Substitutions in an antibody Fv against a DUF2787 domain-containing protein

The target, a DUF2787 domain-containing protein from Alteromonadales, or possibly one domain of it: MSHSIIRHRGLRLPARFYRKLESILAKNPGIQTGGITLNFRDENYSAEHGGYHPVEIRLDKEGDKWILCYVTDFAYAGLAAELEKDIDVCFISELFYSRLTGMMPLGRVKPFVRTFIENFIAYCDMGVYKLELSTD

The starting antibody Fv: VH: EVKLVESGGGLVAPGGSLKLSCAASGFSHMILLYSWVRQTPEKRLEWVAYINLVVGENYYPDTVKGRFTISRDNAKNTLYLQMSSLKSEDTAIYYCIRQGSSSEYWGQGTTLTVSS VL: DVLMTQTPLSLPVSLGDQASISCRSSQTLLNNNGRHRVEWYLQKPGQSPKLLIYRASKRASGVPDRFSGSGSGTDFTLKISRVEAEDLGVYYCFQFIQFTMTFGGGTKLEIK

Structure prediction before any mutation:
């Protein structure tokens, strides 16, 4: 109950995605403030060797439930090894971003967003990420 | 390791048809664009088809529109180029390409020769 | 359609020289999001083209810092600060604006 995430109405994201995030919230019950940021990192990812892109997921507390704010991955740009936004799915603003498209309405790209989330789940199941949490 | 392997090239008479394949493996991030680019004997590079995966739309230049069709099979992780009504000017090395946001991968190419 | 005019067609150099290659488009490549979808490729003999620079000025993964891209609007430049033997080959500029992709005609970087 206290770790329940409000399901996004327009995007039919996999139930497994919500259950995975709710499981993380349930294992961290001391988080009572305005929001939580989840950082999923492949420790082997580098500009030179590639690997799985880091993923950041933001959830905000709304009463006794959680709201999914965004799911964003990042990629290195050049040899300077600076991370940039790669794919950015913002559920609050209903905007999507990618390098190819720029900003566009989330409703135009639902199947792509679903695939993006399904891939994230699969990578989690493969054990490629180390999870770090932060609160504000 | 990312690998892209084209196959299906060969010698075809004018007016003939051929289907190219591009099998992929080793990807660890989202791909935004699938495309086919050809290199003519004169070393010019020309795109011939692409899929914008974000919006699910296919695009072709006028030189091949109506004759070439790009497609994919996600289960097999394979990109295709169906070519018909082939002309001598279609003679080229055909490369498949996959692009992420800051990454790009080219296959080694497969050669199509259109000759009588 | 967007034309890409690349100069020079041939660029003979000595190892250690600076090299500069120019690409001009028939229309502005700055899109409404403030981005230049301009790329530079190197094709070494017997290989497929490899991405060097994307978004006019950003180096692709694994590209040495002696390569730099610059320019805006219709005029773009690739510079190599000290040419090494591994840099020899044919360089192509490329644009992808809206729904069309266009390559420049190529610049062969070769030893004098």
């Amino acid at each position: 109950m206290s770790h329940s995430i409000i399901r996004h109405r327009g995007l039919r994201l996999p139930a497994r995605f919500y259950r995975k995030l709710e499981s993380i919230l349930a294992k961290n019950p001391g988080i009572q403030t305005g929001g939580i940021t989840l950082n999923f990192r492949d420790e082997n990812y580098s500009a030179e060797h590639g690997g799985y892109h880091p993923v950041e997921i933001r959830l905000d507390k709304e009463g006794d439930k959680w709201i999914l704010c965004y799911v964003t991955d990042f990629a290195y740009a050049g040899l300077a090894a600076e991370l940039e936004k790669d794919i950015d799915v913002c559920f609050i603003s209903e905007l999507f971003y990618s390098r190819l498209t720029g900003m566009m309405p989330l409703g135009r790209v639902k199947p792509f967003v679903r695939t993006f989330i399904e891939n994230f789940i699969a990578y989690c199941d493969m054990g490629v990420y180390k999870l770090e949490l932060s609160t504000d | 390791e990312v690998k892209l392997v084209e196959s299906g090239g060969g010698l075809v008479a004018p007016g003939g048809s051929l289907k190219l394949s591009c099998a992929a493996s080793g990807f660890s991030h989202m791909i935004l664009l699938y495309s086919w680019v050809r290199q003519t004997p004169e070393k010019r590079l020309e795109w011939v088809a692409y899929i914008n995966l974000v919006v699910g739309e296919n695009y072709y230049p006028d030189t091949v529109k109506g004759r070439f069709t790009i497609s994919r099979d996600n289960a097999k992780n394979t990109l295709y180029l169906q070519m018909s009504s082939l002309k001598s000017e279609d003679t080229a090395i055909y490369y498949c390409i996959r692009q992420g946001s800051s990454s790009e991968y080219w296959g080694q190419g497969t050669t199509l020769t259109v000759s009588s | 359609d967007v034309l890409m005019t690349q100069t020079p067609l041939s660029l003979p150099v000595s190892l250690g020289d600076q090299a500069s290659i120019s690409c001009r488009s028939s229309q502005t490549l700055l899109n409404n999001n403030g981005r230049h979808r301009v790329e530079w490729y190197l094709q070494k003999p017997g290989q497929s083209p490899k991405l060097l620079i994307y978004r006019a000025s950003k180096r692709a993964s694994g590209v040495p810092d002696r390569f730099s891209g610059s320019g805006s609007g219709t005029d773009f430049t690739l510079k190599i600060s000290r040419v090494e033997a591994e840099d020899l080959g044919v360089y192509y500029c490329f644009q992808f604006i809206q729904f069309t992709m266009t390559f420049g005609g190529g610049t062969k970087l070769e030893i004098k």

The site combines a helical face bearing target Phe112 and Phe116, strands bearing Glu84, Asp86 and Tyr97, and a loop bearing Arg99 and Leu100. Initially the heavy chain supplies most of the nonpolar contact, while light-chain Arg55 and Lys58 form salt bridges with target Glu84. Residues are numbered sequentially along each chain, not by an antibody convention. All structures and binding outcomes here come from computer prediction rather than experiment. Each candidate is compared with the parent sequence, the best design up to that point.

The first candidate, heavy-chain p.Ser28Asn with light-chain p.Tyr54Asn, ranks level with the parent sequence. In CDR-H1, Asn28 reproduces the serine's hydrogen bond to the backbone of target Gly51 and its contact with Tyr52. Framework Tyr54 only grazes the target, and its replacement makes no lasting contact. Neither substitution is kept.

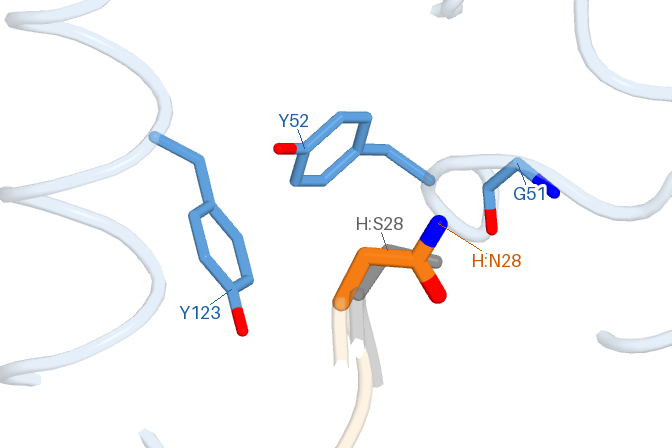
Heavy-chain p.Ser28Asn near target Gly51, Tyr52 and Tyr123, with the old side chain gray, the new one orange and target residues blue. Throughout, dashed lines are the polar contacts of just the one model drawn; the text counts only contacts that most of the models share.

Heavy-chain p.Leu53Val with light-chain p.Lys58Arg ranks worse. In the parent sequence, CDR-H2 Leu53 rests against target Phe112 and CDR-L2 Lys58 pairs with Glu84. Valine shortens the first side chain and arginine changes the shape of the second, but no reliable model of the complex emerges to show which matters.

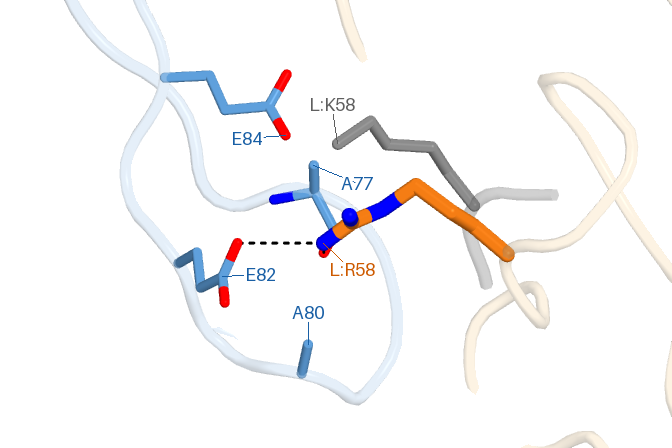
Light-chain p.Lys58Arg with target Ala77, Ala80, Glu82 and Glu84.

Heavy-chain p.Ser101Ala, together with light-chain p.Asn33Glu, p.Arg35Glu and p.Ala60Glu, is predicted to strengthen binding. In CDR-H3, Ala101 gives up the serine's hydrogen bond to target Asp86 but gains contact with Ile87, while neighbouring Ser102 takes over the bonding to Asp86. In CDR-L1, Glu33 lies against target Met103, Glu35 hydrogen-bonds to Tyr97 where arginine made no lasting contact, and unchanged Arg37 now bonds to the backbone of Arg99. Light-chain Glu60 only brushes the target. Added negative charge may suit the surroundings of target Arg99, though no single substitution can be credited. All four enter the parent sequence.

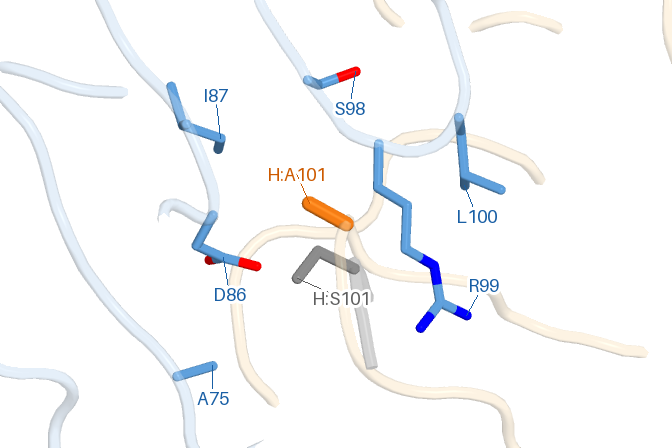
Heavy-chain p.Ser101Ala with target Ala75, Asp86, Ile87, Ser98, Arg99 and Leu100.

Heavy-chain p.Gln99Lys is predicted to be tolerated, with no gain. The CDR-H3 glutamine lies against target Leu100. Lysine makes less of that contact, but light-chain Phe96 now meets the same leucine, perhaps compensating. Glutamine stays.

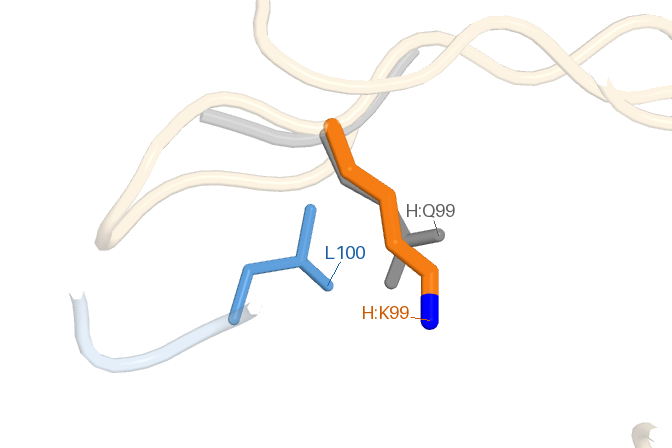
Heavy-chain p.Gln99Lys beside target Leu100.

With heavy-chain p.His29Leu, the candidate is a far poorer predicted binder. His29 in CDR-H1 sits against target His53, and the leucine variant cannot be placed reliably. The flat, polar ring may matter to this contact or to the shape of its own loop.

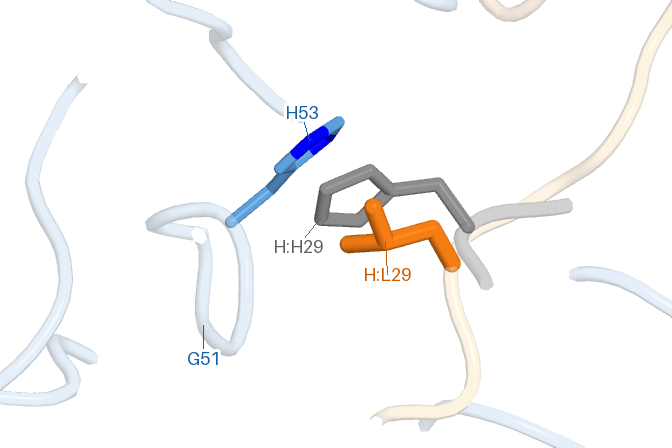
Heavy-chain p.His29Leu near target Gly51 and His53.

Heavy-chain p.Leu32Ala is predicted to destabilize the complex severely. Leu32, also in CDR-H1, spans target Leu100 and Phe112, and the variant has no dependable binding mode. A methyl group is probably too small to fill the nonpolar space between them.

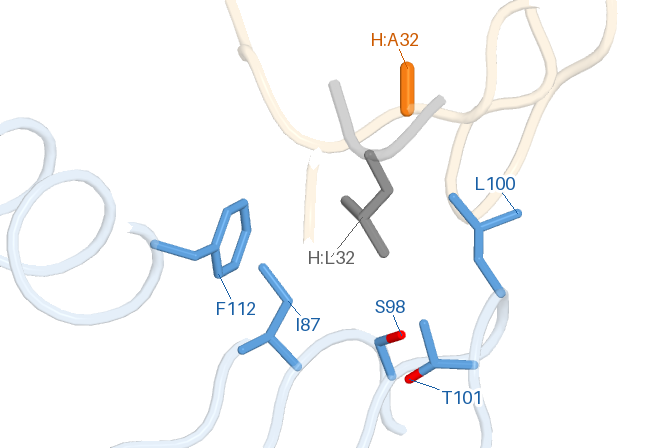
Heavy-chain p.Leu32Ala with target Ile87, Ser98, Leu100, Thr101 and Phe112.

Heavy-chain p.Gln99Pro ranks far worse. The glutamine that meets target Leu100 is gone, and the model finds no convincing arrangement. Since lysine is tolerated with little contact, the likelier cause is the backbone: proline restricts its angles and removes an amide hydrogen at the base of CDR-H3.

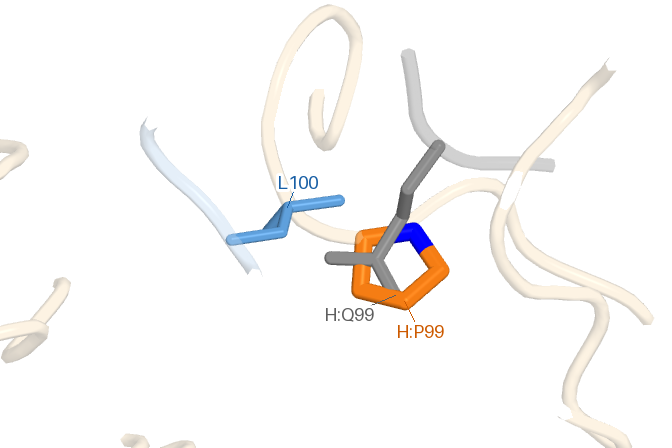
Heavy-chain p.Gln99Pro, superimposed on the parent complex, beside target Leu100.

The pair heavy-chain p.His29Ser and p.Leu32Glu is predicted to be highly damaging. The antibody shifts on the target. Ser29 keeps contact with target His53 and adds hydrogen bonds to Asp73 and Tyr123. Glu32 bonds to target Ser98 and still meets Leu100, but loses Phe112 and brings its negative charge near Asp86, to which heavy-chain Ser102 no longer bonds. The two effects are not separated, but new hydrogen bonds seem a poor exchange for lost packing and charge repulsion.

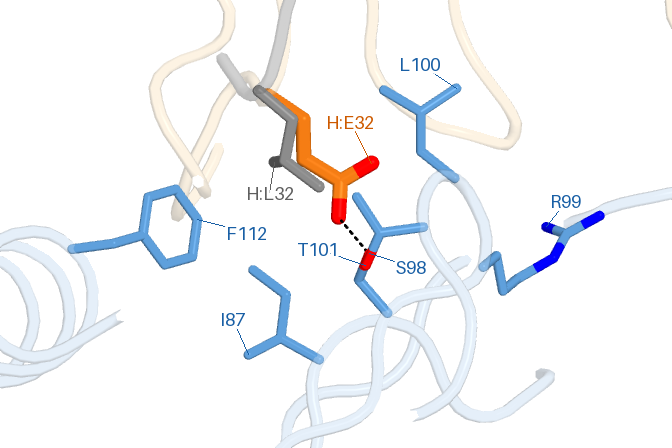
Heavy-chain p.Leu32Glu with target Ile87, Ser98, Arg99, Leu100, Thr101 and Phe112.

Light-chain p.Glu35Met is predicted to weaken binding greatly. Methionine offers similar reach but is a poor substitute for the carboxylate that hydrogen-bonds to target Tyr97. No trustworthy complex is obtained, suggesting that length alone does not suffice.

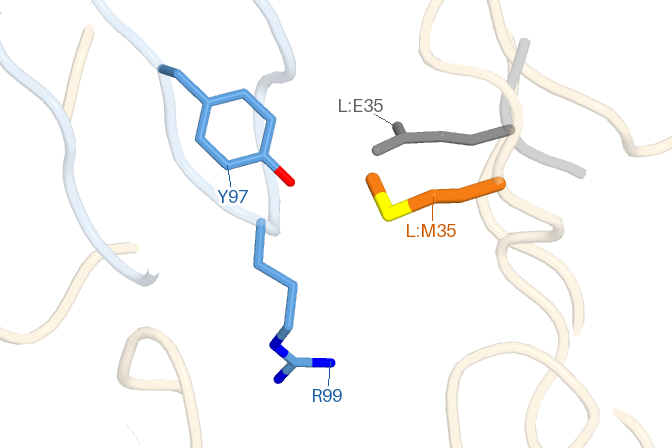
Light-chain p.Glu35Met near target Tyr97 and Arg99.

Heavy-chain p.Met30Leu gives a better predicted binder. Methionine at this CDR-H1 position touches target Phe112, Thr115 and Phe116, whereas leucine keeps the phenylalanines and lets go of the threonine. A branched, less flexible side chain may fit the aromatic surface more snugly. Leu30 joins the parent sequence.

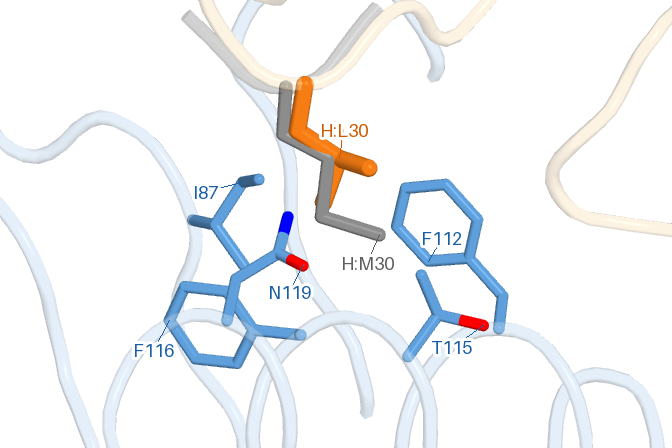
Heavy-chain p.Met30Leu with target Ile87, Phe112, Thr115, Phe116 and Asn119.

Heavy-chain p.Leu30Val ranks far worse. Valine still meets target Phe112 but no longer reaches Phe116, and contacts gained elsewhere do not make up the difference. Taken together, methionine, leucine and valine suggest that this position needs enough length to touch both rings.

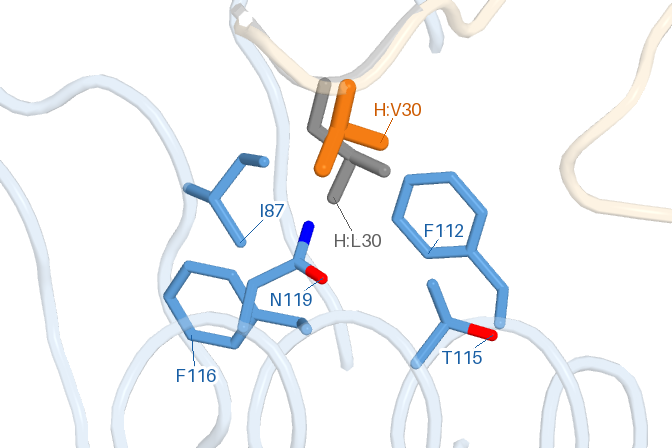
Heavy-chain p.Leu30Val with target Ile87, Phe112, Thr115, Phe116 and Asn119.

A candidate combining heavy-chain p.His29Lys, p.Leu33Pro and p.Ser102Leu with light-chain p.Glu33Ile is a much poorer predicted binder. In the parent sequence these positions respectively skim target Gly51 and His53, contact Leu100, hydrogen-bond to Asp86 and Arg99, and contact Met103. Proline could distort CDR-H1, and leucine lacks the serine's hydroxyl, but without a credible model the loss cannot be apportioned.

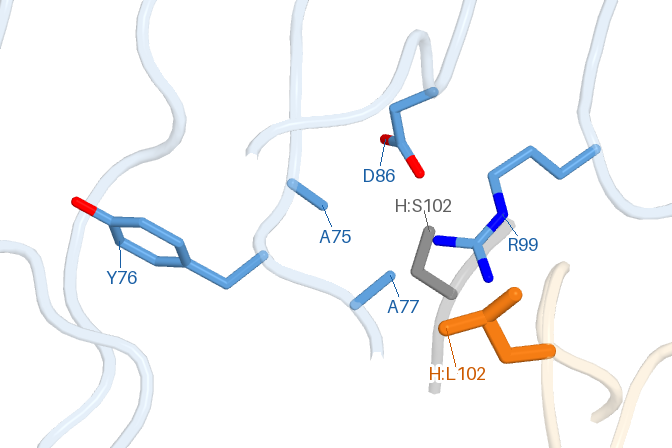
Heavy-chain p.Ser102Leu, superimposed on the parent complex, with target Ala75, Tyr76, Ala77, Asp86 and Arg99.

Heavy-chain p.Leu33Ile with p.Asn52Leu is predicted to be advantageous. Ile33 in CDR-H1 preserves the contact with target Leu100, and Leu52 in CDR-H2 grazes Thr101 just as asparagine does. Heavy-chain Val55 loses contact with target Met104. These contacts do not explain the gain, and neither substitution is tested alone. Both are carried forward.

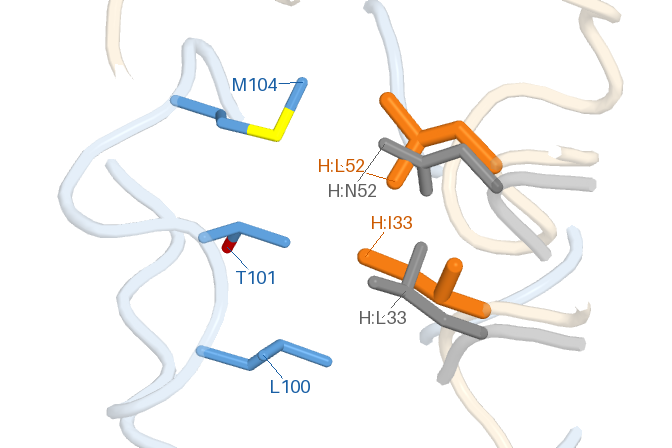
Heavy-chain p.Leu33Ile and p.Asn52Leu with target Leu100, Thr101 and Met104.

Heavy-chain p.Val55Leu with light-chain p.Arg59Leu leaves predicted binding essentially unchanged. The longer Leu55 in CDR-H2 adds target Met104 to the existing contact with Arg108. Leu59 in CDR-L2 retains the hydrogen bond to target Gly78, which joins backbone to backbone. The extra contact brings no evident benefit, and the parent sequence stands.

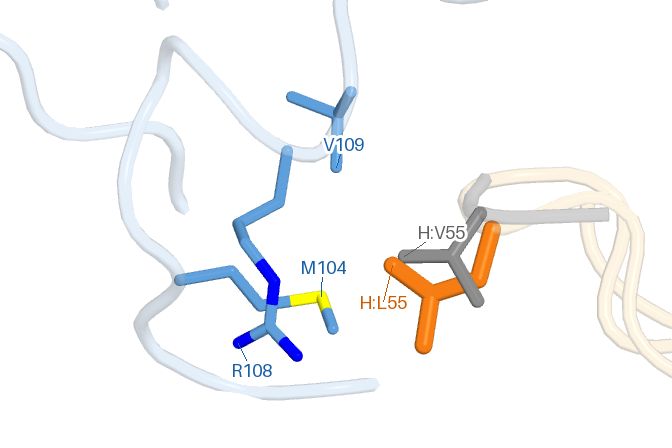
Heavy-chain p.Val55Leu with target Met104, Arg108 and Val109.

On its own, light-chain p.Arg59Leu is predicted to be neutral. The backbone bond to target Gly78 persists, and both Leu59 and light-chain Asp65 now touch target Leu79. A bond between backbones can survive a change of side chain, which probably explains the tolerance. The result also implies that heavy-chain Leu55 adds little in the preceding pair. Arg59 remains.

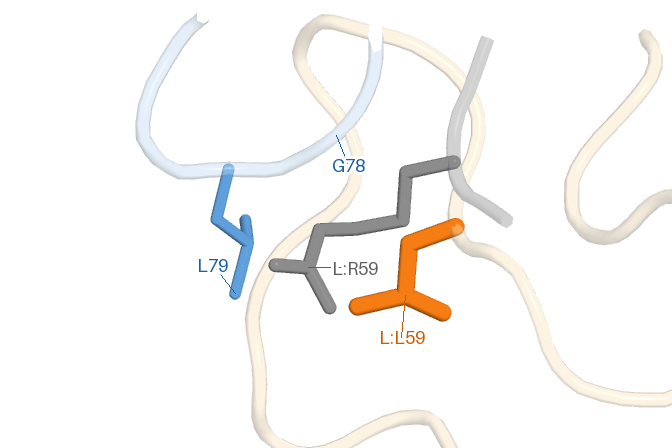
Light-chain p.Arg59Leu beside target Gly78 and Leu79.

Light-chain p.Glu35Val ranks far below the parent sequence. Glutamate both lies against target Tyr97 and hydrogen-bonds to it, while valine does neither. Light-chain Arg37 also loses its bond to the backbone of target Arg99, and light-chain Arg55 sits close to that residue's like charge. As with methionine, removing the carboxylate may unsettle a polar network among these arginines.

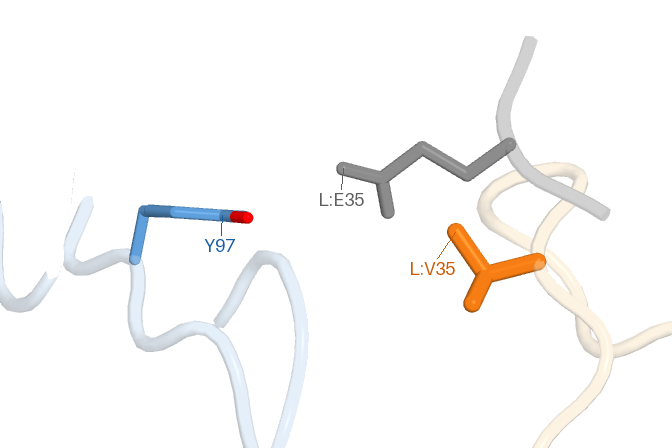
Light-chain p.Glu35Val beside target Tyr97.

Heavy-chain p.Tyr59Phe makes no appreciable difference to predicted binding. Neither ring maintains contact with the target from this CDR-H2 position, so the hydroxyl appears dispensable. Tyrosine is retained.

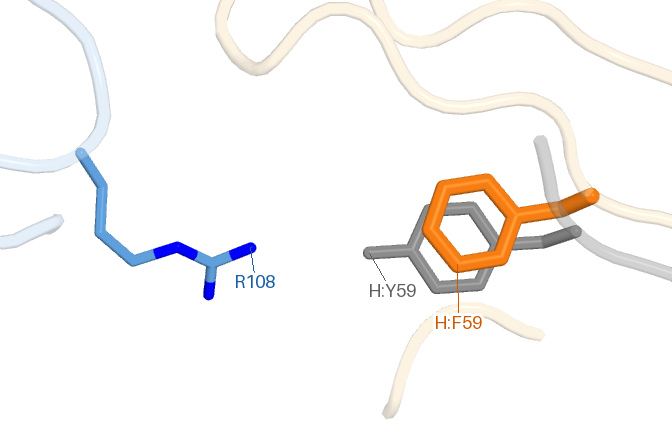
Heavy-chain p.Tyr59Phe with target Arg108.

The best design carries heavy-chain p.Met30Leu, p.Leu33Ile, p.Asn52Leu and p.Ser101Ala, and light-chain p.Asn33Glu, p.Arg35Glu and p.Ala60Glu. It ranks far better than the start, although its modelled interface is only moderately certain.

Its sequence: VH: EVKLVESGGGLVAPGGSLKLSCAASGFSHLILIYSWVRQTPEKRLEWVAYILLVVGENYYPDTVKGRFTISRDNAKNTLYLQMSSLKSEDTAIYYCIRQGASSEYWGQGTTLTVSS VL: DVLMTQTPLSLPVSLGDQASISCRSSQTLLNNEGEHRVEWYLQKPGQSPKLLIYRASKRESGVPDRFSGSGSGTDFTLKISRVEAEDLGVYYCFQFIQFTMTFGGGTKLEIK

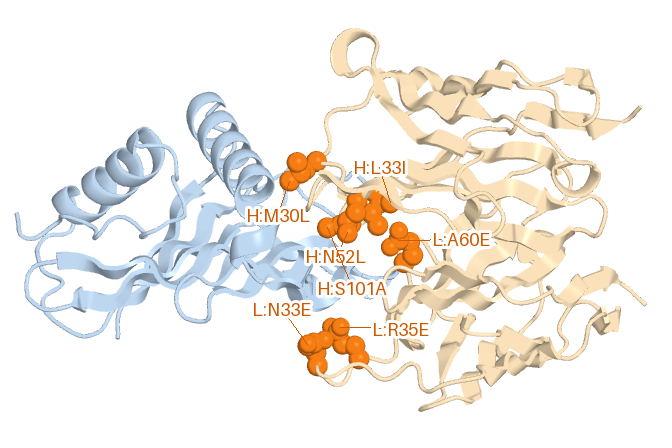
The whole final complex, with the target pale blue, the antibody pale orange and side chains that differ from the start as orange spheres.

Against this target, the predictions favor aliphatic side chains of sufficient reach over the nonpolar patch. Heavy-chain Leu30 covers target Phe112 and Phe116, and Leu32 spans Leu100 and Phe112, supported by Ile33 on target Leu100 and Val54 on target Phe96, Met104 and Phe112. In CDR-H3, the favored design has a small Ala101 against target Asp86 and Ile87, and a Ser102 hydroxyl bonded to Asp86. The light chain supplies polar partners: Glu35 for target Tyr97, Arg37 for the backbone of Arg99 and Leu100, Tyr54 and Arg55 for Glu84, and Glu60 for Arg99. Of these, only Glu35 is tested individually.

The predictions disfavor shortening heavy-chain Leu30 or Leu32, replacing heavy-chain His29 with leucine, placing proline at heavy-chain position 99, and making light-chain position 35 nonpolar. Negative charge near target Asp86 is also suspect, while extra nonpolar contact from heavy-chain position 55 or light-chain position 59 offers no clear predicted gain.